Biochemist: What is the target, and where is the site?

Structural biologist: It is the conjugal transfer protein TraO from Pseudoduganella aquatica, or possibly one domain of it. The site is a largely hydrophobic patch of beta strands and nearby loops, with polar and charged edges.

Biochemist: The target sequence is: MKQRILVMNGQRLVQSEYDNEWVTTKVGKAGQIPPGIYNISGAVAASKDKTYDGVVLHTDHEHVYQQVGQTCVRHSSHDFPKSPSVGANIAVRYDADRAFASEAAIKQSKGVKR

The starting design, an 82-residue minibinder, is: SDDEIIRILIQKFEAFIEAAERGNSSEAFRLFLDFLNFAERALERSRDAERIRRFLRRLLERYRGESELSEEFSLLEQILSQ

This is the structural model for those sequences.
Amino acid sequence: MKQRILVMNGQRLVQSEYDNEWVTTKVGKAGQIPPGIYNISGAVAASKDKTYDGVVLHTDHEHVYQQVGQTCVRHSSHDFPKSPSVGANIAVRYDADRAFASEAAIKQSKGVKR
Amino acid sequence: SDDEIIRILIQKFEAFIEAAERGNSSEAFRLFLDFLNFAERALERSRDAERIRRFLRRLLERYRGESELSEEFSLLEQILSQ
């Protein structure tokens, strides 16, 4: 089953594909997520020796999904002492298998700004 | 058939535009999602997906300067780029 995030008009739609149709399963606020369609089923697992800057697309029991440039990165939710907020623009780094999220001062998304 | 697909695309798109023109934002949003869903399926299932793609790009071009629909058409453009 495929899952994606669709953002339009300030709304964030969590969608799952059922019988070749995208069905909205949750609606929330977009926060700082730019309008667009984000494929979270294709997320790549985070490497703990890297730093990742980007907006939080979605969180669940197992994962935090972050858009880093054109790539969706999947972090383990269990690595964060406090779950990052959906729609927040954050920098994630790891130390001793713990994930640290801090707010990014300047965000860069898939589309180039300024 | 692809003619039928295009006819349904026109019908759904017109329903969306009519709701948007009436200022019914929540209905317009729902109708746009319905149109987008159908457009995605049309591109996957059509015998001549390029004809469907050309039709959809013509819609984008026709509405290029419409600032109130810019987010809607950016999503459609994203689908067409895949």
């Amino acid at each position: 089953m495929k899952q994606r995030i669709l953002v339009m008009n300030g709304q964030r739609l969590v969608q799952s594909e059922y019988d070749n149709e995208w069905v909205t399963t949750k609606v929330g606020k977009a926060g700082q997520i730019p309008p667009g369609i984000y494929n979270i089923s294709g997320a790549v697992a985070a490497s703990k020796d890297k730093t990742y800057d980007g907006v939080v697309l979605h969180t669940d029991h197992e994962h935090v999904y972050q858009q880093v440039g054109q790539t969706c990165v999947r972090h383990s939710s269990h690595d964060f002492p406090k779950s990052p907020s959906v729609g927040a623009n954050i920098a994630v780094r790891y130390d001793a298998d713990r994930a640290f999220a801090s707010e990014a001062a300047i965000k860069q998304s898939k589309g180039v700004k300024r | 058939s692809d003619d039928e697909i295009i006819r349904i695309l026109i019908q759904k798109f017109e329903a969306f535009i009519e709701a948007a023109e009436r200022g019914n934002s929540s209905e317009a949003f729902r109708l746009f999602l319905d149109f987008l869903n159908f457009a995605e399926r049309a591109l996957e299932r059509s015998r001549d997906a390029e004809r469907i793609r050309r039709f959809l790009r013509r819609l984008l071009e026709r509405y290029r300067g419409e600032s109130e629909l810019s987010e809607e058409f950016s999503l459609l453009e994203q689908i067409l780029s895949q």

How do they meet?

Structural biologist: The binder lays helices 2 and 4 against that patch. Every structure and binding effect here is a computer prediction rather than a measurement.

Biochemist: The first step is N37V. In helix 2, the binder's Asn37 rests against the target's Trp22 and hydrogen-bonds to its backbone. What does valine do?

Structural biologist: It is predicted to diminish binding sharply, and the binder has no reliable placement. Valine's side chain cannot hydrogen-bond, and its branching near the backbone may fit poorly here.

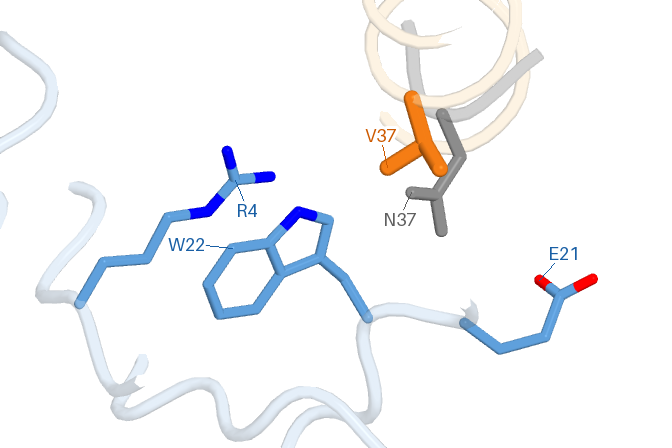
N37V near the target's Arg4, Glu21 and Trp22, with the old side chain gray, the new one orange and target residues blue. Throughout, dashed lines are the polar contacts of just the one model drawn; the discussion ignores those that don't recur across predictions.

Biochemist: Back to the start for L75G. Leu75, in helix 4, nestles among the target's Leu6, Met8, Pro35, Gly36 and Ile37.

Structural biologist: Predicted affinity decreases steeply, with no dependable model of the complex. Glycine probably leaves a hole in the hydrophobic center of the interface, and it also tends to destabilize helices.

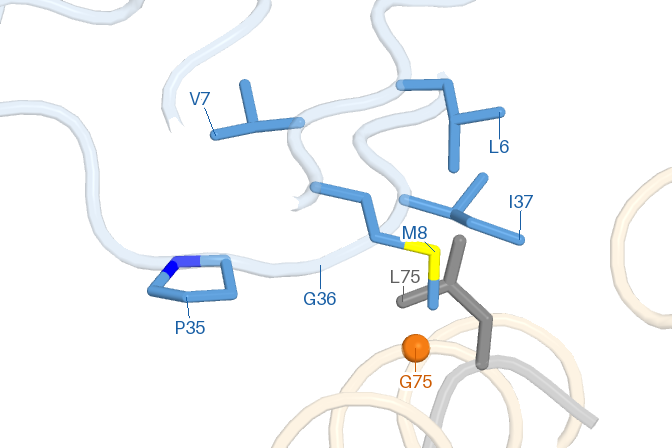
L75G with the target's Leu6, Met8, Pro35 and Ile37.

Biochemist: What about E40A? Glu40, in helix 2, forms a salt bridge with the target's Arg4.

Structural biologist: That comes out far behind in the prediction, and the docking becomes uncertain. Alanine offers the arginine no opposite charge, which suggests the pairing helps anchor the helix.

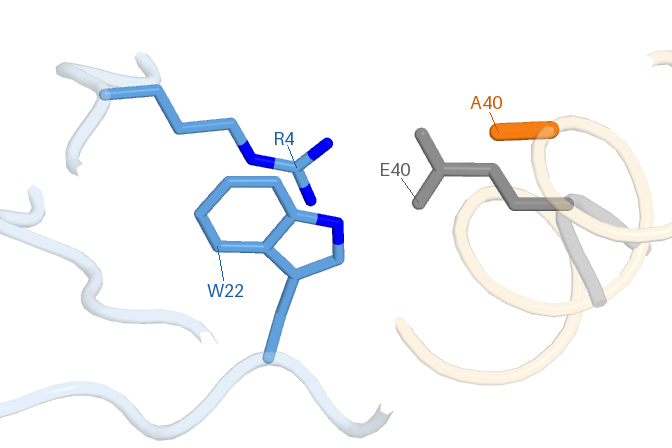
E40A with the target's Arg4 and Trp22.

Biochemist: L36A shortens a helix 2 leucine that only grazes the target's Leu6 and Ile37.

Structural biologist: Predicted binding is greatly reduced, and no convincing arrangement emerges. Such light contacts hardly explain that. Leu36 may fill space at the interface or support the binder's own helices.

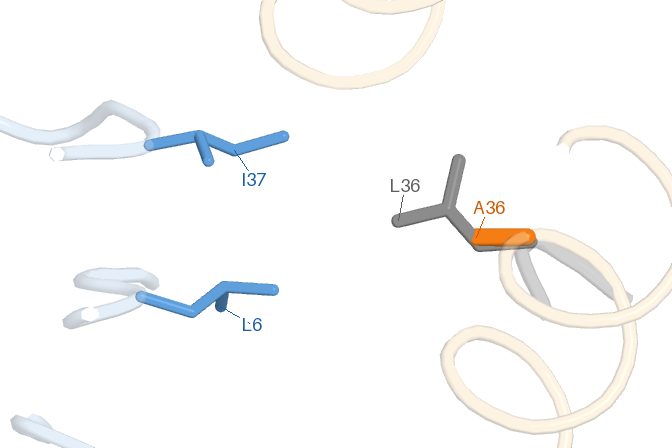
L36A with the target's Leu6 and Ile37.

Biochemist: In helix 4, Gln78 lies against the target's Ile37 and hydrogen-bonds to its backbone. How does Q78V fare?

Structural biologist: Predicted affinity decreases. Valine still touches Ile37 but cannot make the hydrogen bond. The binder's Asn37 also loses its bond and packing with the target's Trp22, so the whole binder may shift.

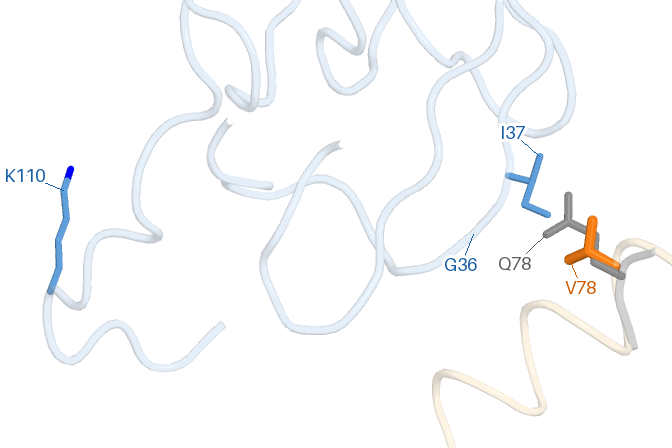
Q78V with the target's Gly36, Ile37 and Lys110.

Biochemist: Next is F32L, in helix 2, where the phenylalanine presses against the target's Met8.

Structural biologist: It is predicted to diminish binding severely, leaving the binder's position unresolved. Aromatic rings pair well with methionine, and leucine, though hydrophobic, probably lacks the broad face needed.

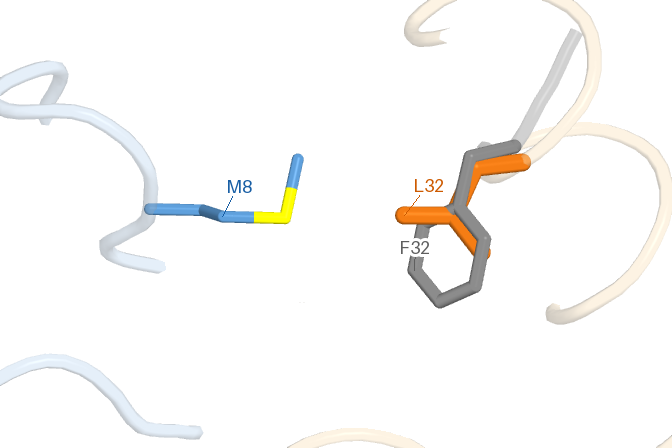
F32L with the target's Met8.

Biochemist: Q78R returns to the glutamine bonded to the backbone of the target's Ile37.

Structural biologist: Arginine comes out well behind in the prediction, by a large margin and without a trustworthy complex. It may be too long for that backbone bond, and its charge may be unwelcome near the target's Lys110.

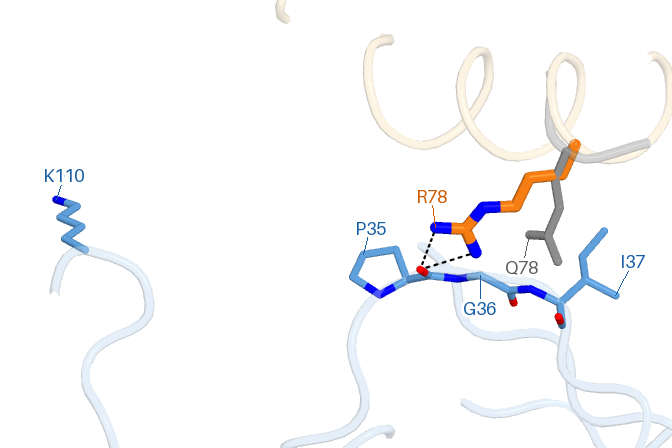
Q78R with the target's Pro35, Gly36, Ile37 and Lys110.

Biochemist: And F29W? Phe29, in helix 2, covers the target's Met8 and Leu13.

Structural biologist: Predicted binding is much reduced, and the model cannot settle on a fit. The larger, rigid ring system may crowd this part of the site.

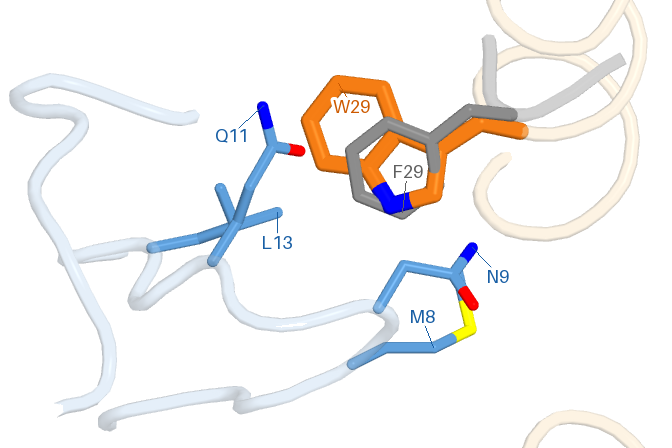
F29W with the target's Met8, Asn9, Gln11 and Leu13.

Biochemist: E72D shortens Glu72 of helix 4, which leans on the target's Met8 and hydrogen-bonds to its Asn9.

Structural biologist: Predicted affinity decreases dramatically, and the binding geometry is left in doubt. The charge is the same, so reach is the likely issue: aspartate may be too short to lie along Met8 and meet Asn9.

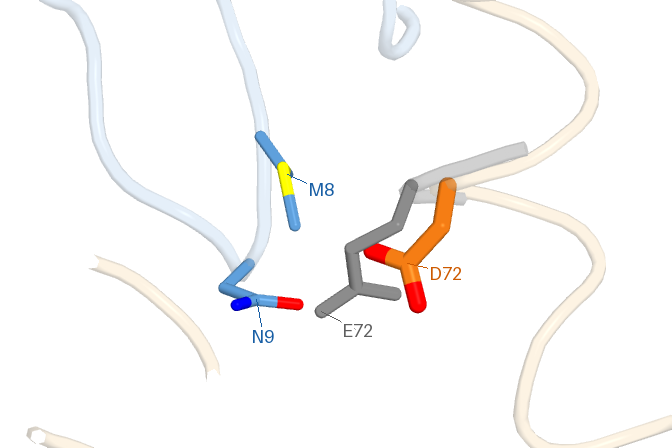
E72D with the target's Met8 and Asn9.

Biochemist: Its neighbor Glu71 hydrogen-bonds to the backbone of the target's Asn9 and touches Pro35. What happens with E71K?

Structural biologist: The mutation is predicted to diminish binding heavily, with no credible docking. A carboxylate can accept a hydrogen bond from a backbone NH, whereas lysine's charged tip only donates, so that link is probably lost.

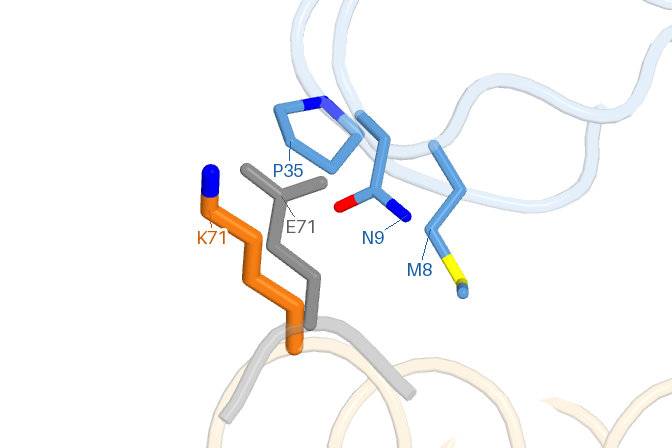
E71K with the target's Met8, Asn9 and Pro35.

Biochemist: And E71D, at that same glutamate beside the target's Asn9 and Pro35?

Structural biologist: Predicted binding is improved, and this becomes the working design. Aspartate keeps the backbone bond and the Pro35 contact, and also nestles against Asn9. The shorter side chain may hold the same acceptor more snugly, with less flexibility to lose.

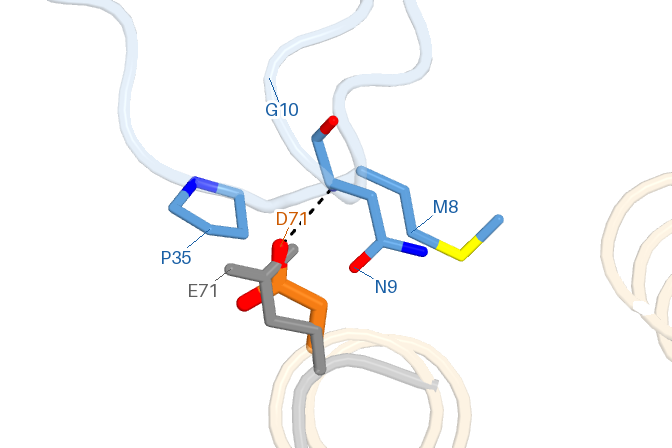
E71D with the target's Met8, Asn9, Gly10 and Pro35.

Biochemist: Now N37T. In the working design's model, the binder's Asn37 only brushes the target's Glu21 and Trp22.

Structural biologist: It comes out far behind in the prediction. Threonine makes no lasting contact, and the binder's Ile79 loses its hold on the target's Ile37. Asparagine's faint contacts here do not explain the size of the drop. Threonine and valine are both short and beta-branched, so that shape may suit the helix or the site poorly.

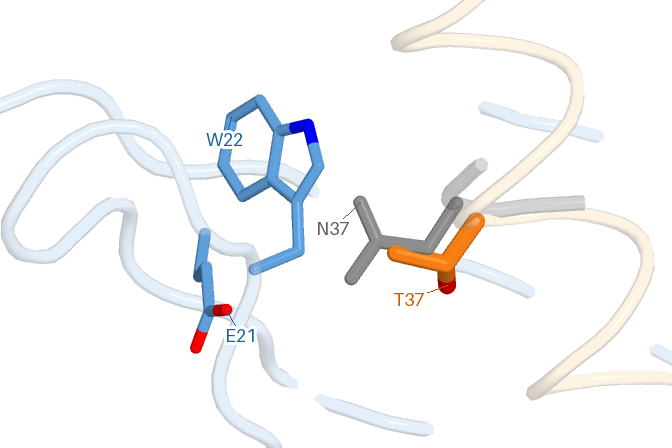
N37T with the target's Glu21 and Trp22.

Biochemist: R41L changes a helix 2 arginine that forms a salt bridge with the target's Glu17, lies against Asn20 and hydrogen-bonds to its backbone.

Structural biologist: Predicted binding is reduced. Leucine just skims Asn20, and both polar links are gone. This acidic edge of the target seems to prefer a long, positive side chain.

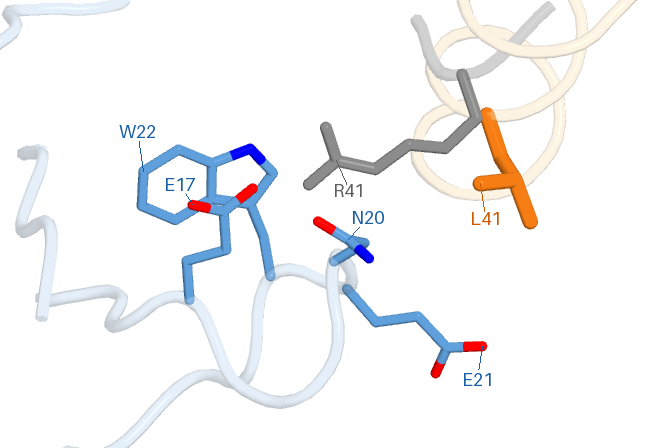
R41L with the target's Glu17, Asn20, Glu21 and Trp22.

Biochemist: What does F29K do to the phenylalanine over the target's Met8 and Leu13?

Structural biologist: It is predicted to boost binding strongly, and it joins E71D in the working design. Lysine keeps contact with Leu13 and hydrogen-bonds to the target's Gln11, while the binder's Leu33 now reaches Met8. A slim, flexible chain with a polar tip probably suits this border between hydrophobic and polar surface better than either aromatic residue.

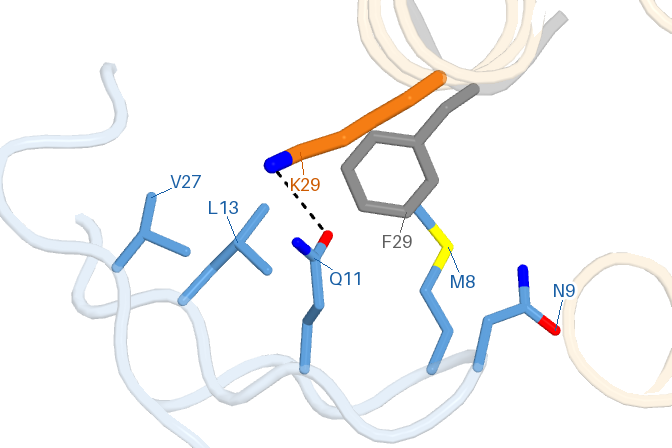
F29K with the target's Met8, Asn9, Gln11, Leu13 and Val27.

Biochemist: S25P alters a helix 2 serine that has no persistent contact with the target.

Structural biologist: Predicted binding is essentially unchanged, so the working design keeps serine. Proline makes no stable contact either. It is probably tolerated because it sits near the start of the helix, where it disrupts little.

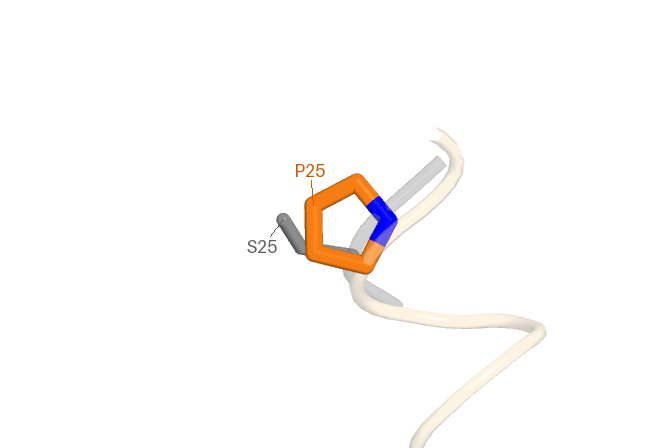
S25P, with no target residue close enough to be drawn.

Biochemist: How about Q78E? The glutamine still touches the target's Ile37 and bonds to its backbone.

Structural biologist: Predicted affinity decreases, so glutamine stays. Glutamate retains both interactions and adds contact with the target's Gly36, so the contacts do not explain the loss. Perhaps a charge is costly against this nonpolar surface. Alongside valine and arginine, it suggests a preference for a neutral, polar side chain.

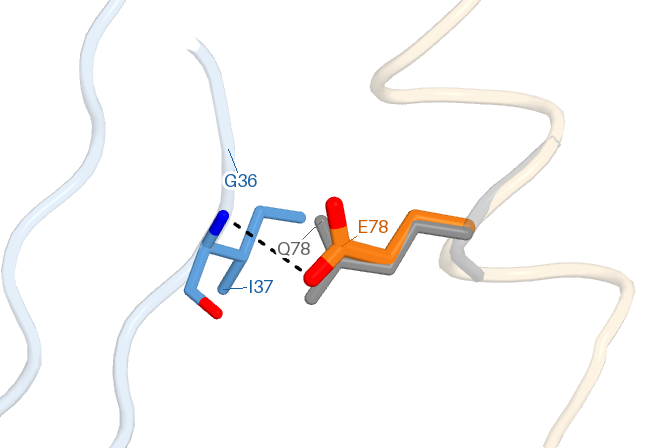
Q78E with the target's Gly36 and Ile37.

Biochemist: I79V trims a helix 4 isoleucine that sits against the target's Ile37.

Structural biologist: It comes out about level in the prediction and is not carried forward. Valine only grazes Ile37, while the binder's Lys29 gains contact with the target's Met8. Either that compensates, or the extra methyl group contributes little.

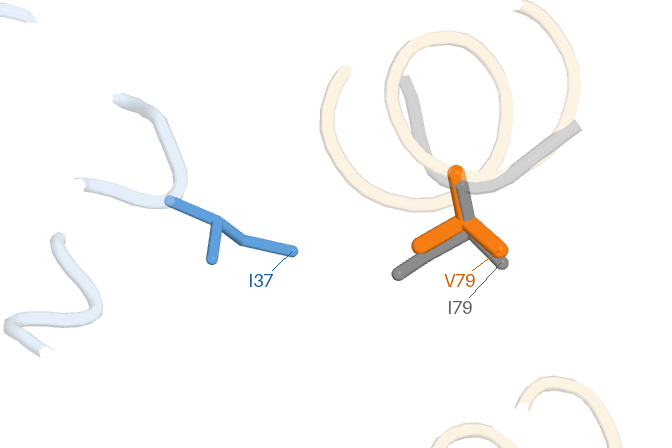
I79V with the target's Ile37.

Biochemist: Which design is best overall?

Structural biologist: The one carrying F29K/E71D. It comes out far ahead of the start in the prediction, with a confidently modelled interface. Its sequence is: SDDEIIRILIQKFEAFIEAAERGNSSEAKRLFLDFLNFAERALERSRDAERIRRFLRRLLERYRGESELSDEFSLLEQILSQ

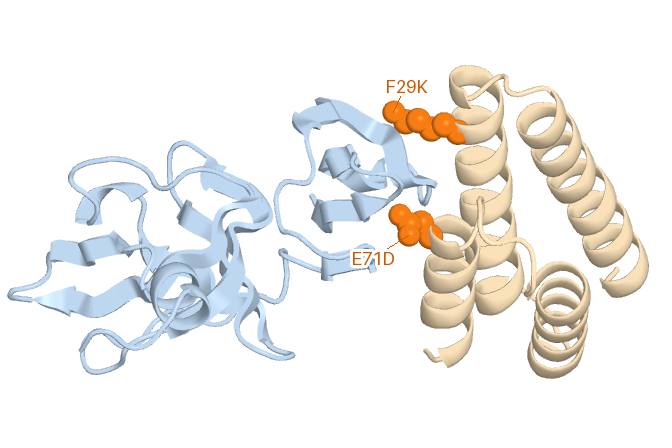
The whole final complex, with the target pale blue, the binder pale orange and the side chains that differ from the start as orange spheres.

Biochemist: So what does this target want from a binder?

Structural biologist: The predictions favor a well-filled hydrophobic center over the target's Leu6, Met8, Leu13 and Ile37. The binder's Leu75 and aromatic Phe32 appear central, with Leu36 in support. Leu33 and Ile79 add packing, though position 79 tolerates valine.

Around that center, they favor polar side chains of the appropriate length. The binder's Asp71 bonds to the backbone of the target's Asn9, and the longer Glu72 also reaches Asn9. The neutral amides of the binder's Asn37 and Gln78 meet the target's backbone at Trp22 and Ile37. Its Lys29 spans the target's Leu13 and Gln11. Opposite charges complete the edge: the binder's Glu40 pairs with the target's Arg4, and Arg41 with an acidic residue, Glu21 in the final model.

The predictions argue against shrinking binder positions 32, 36, 72 or 75, and against removing the charges at 40 and 41. They also disfavor tryptophan at 29, beta-branched residues at 37, lysine at 71, and valine or either charge at 78.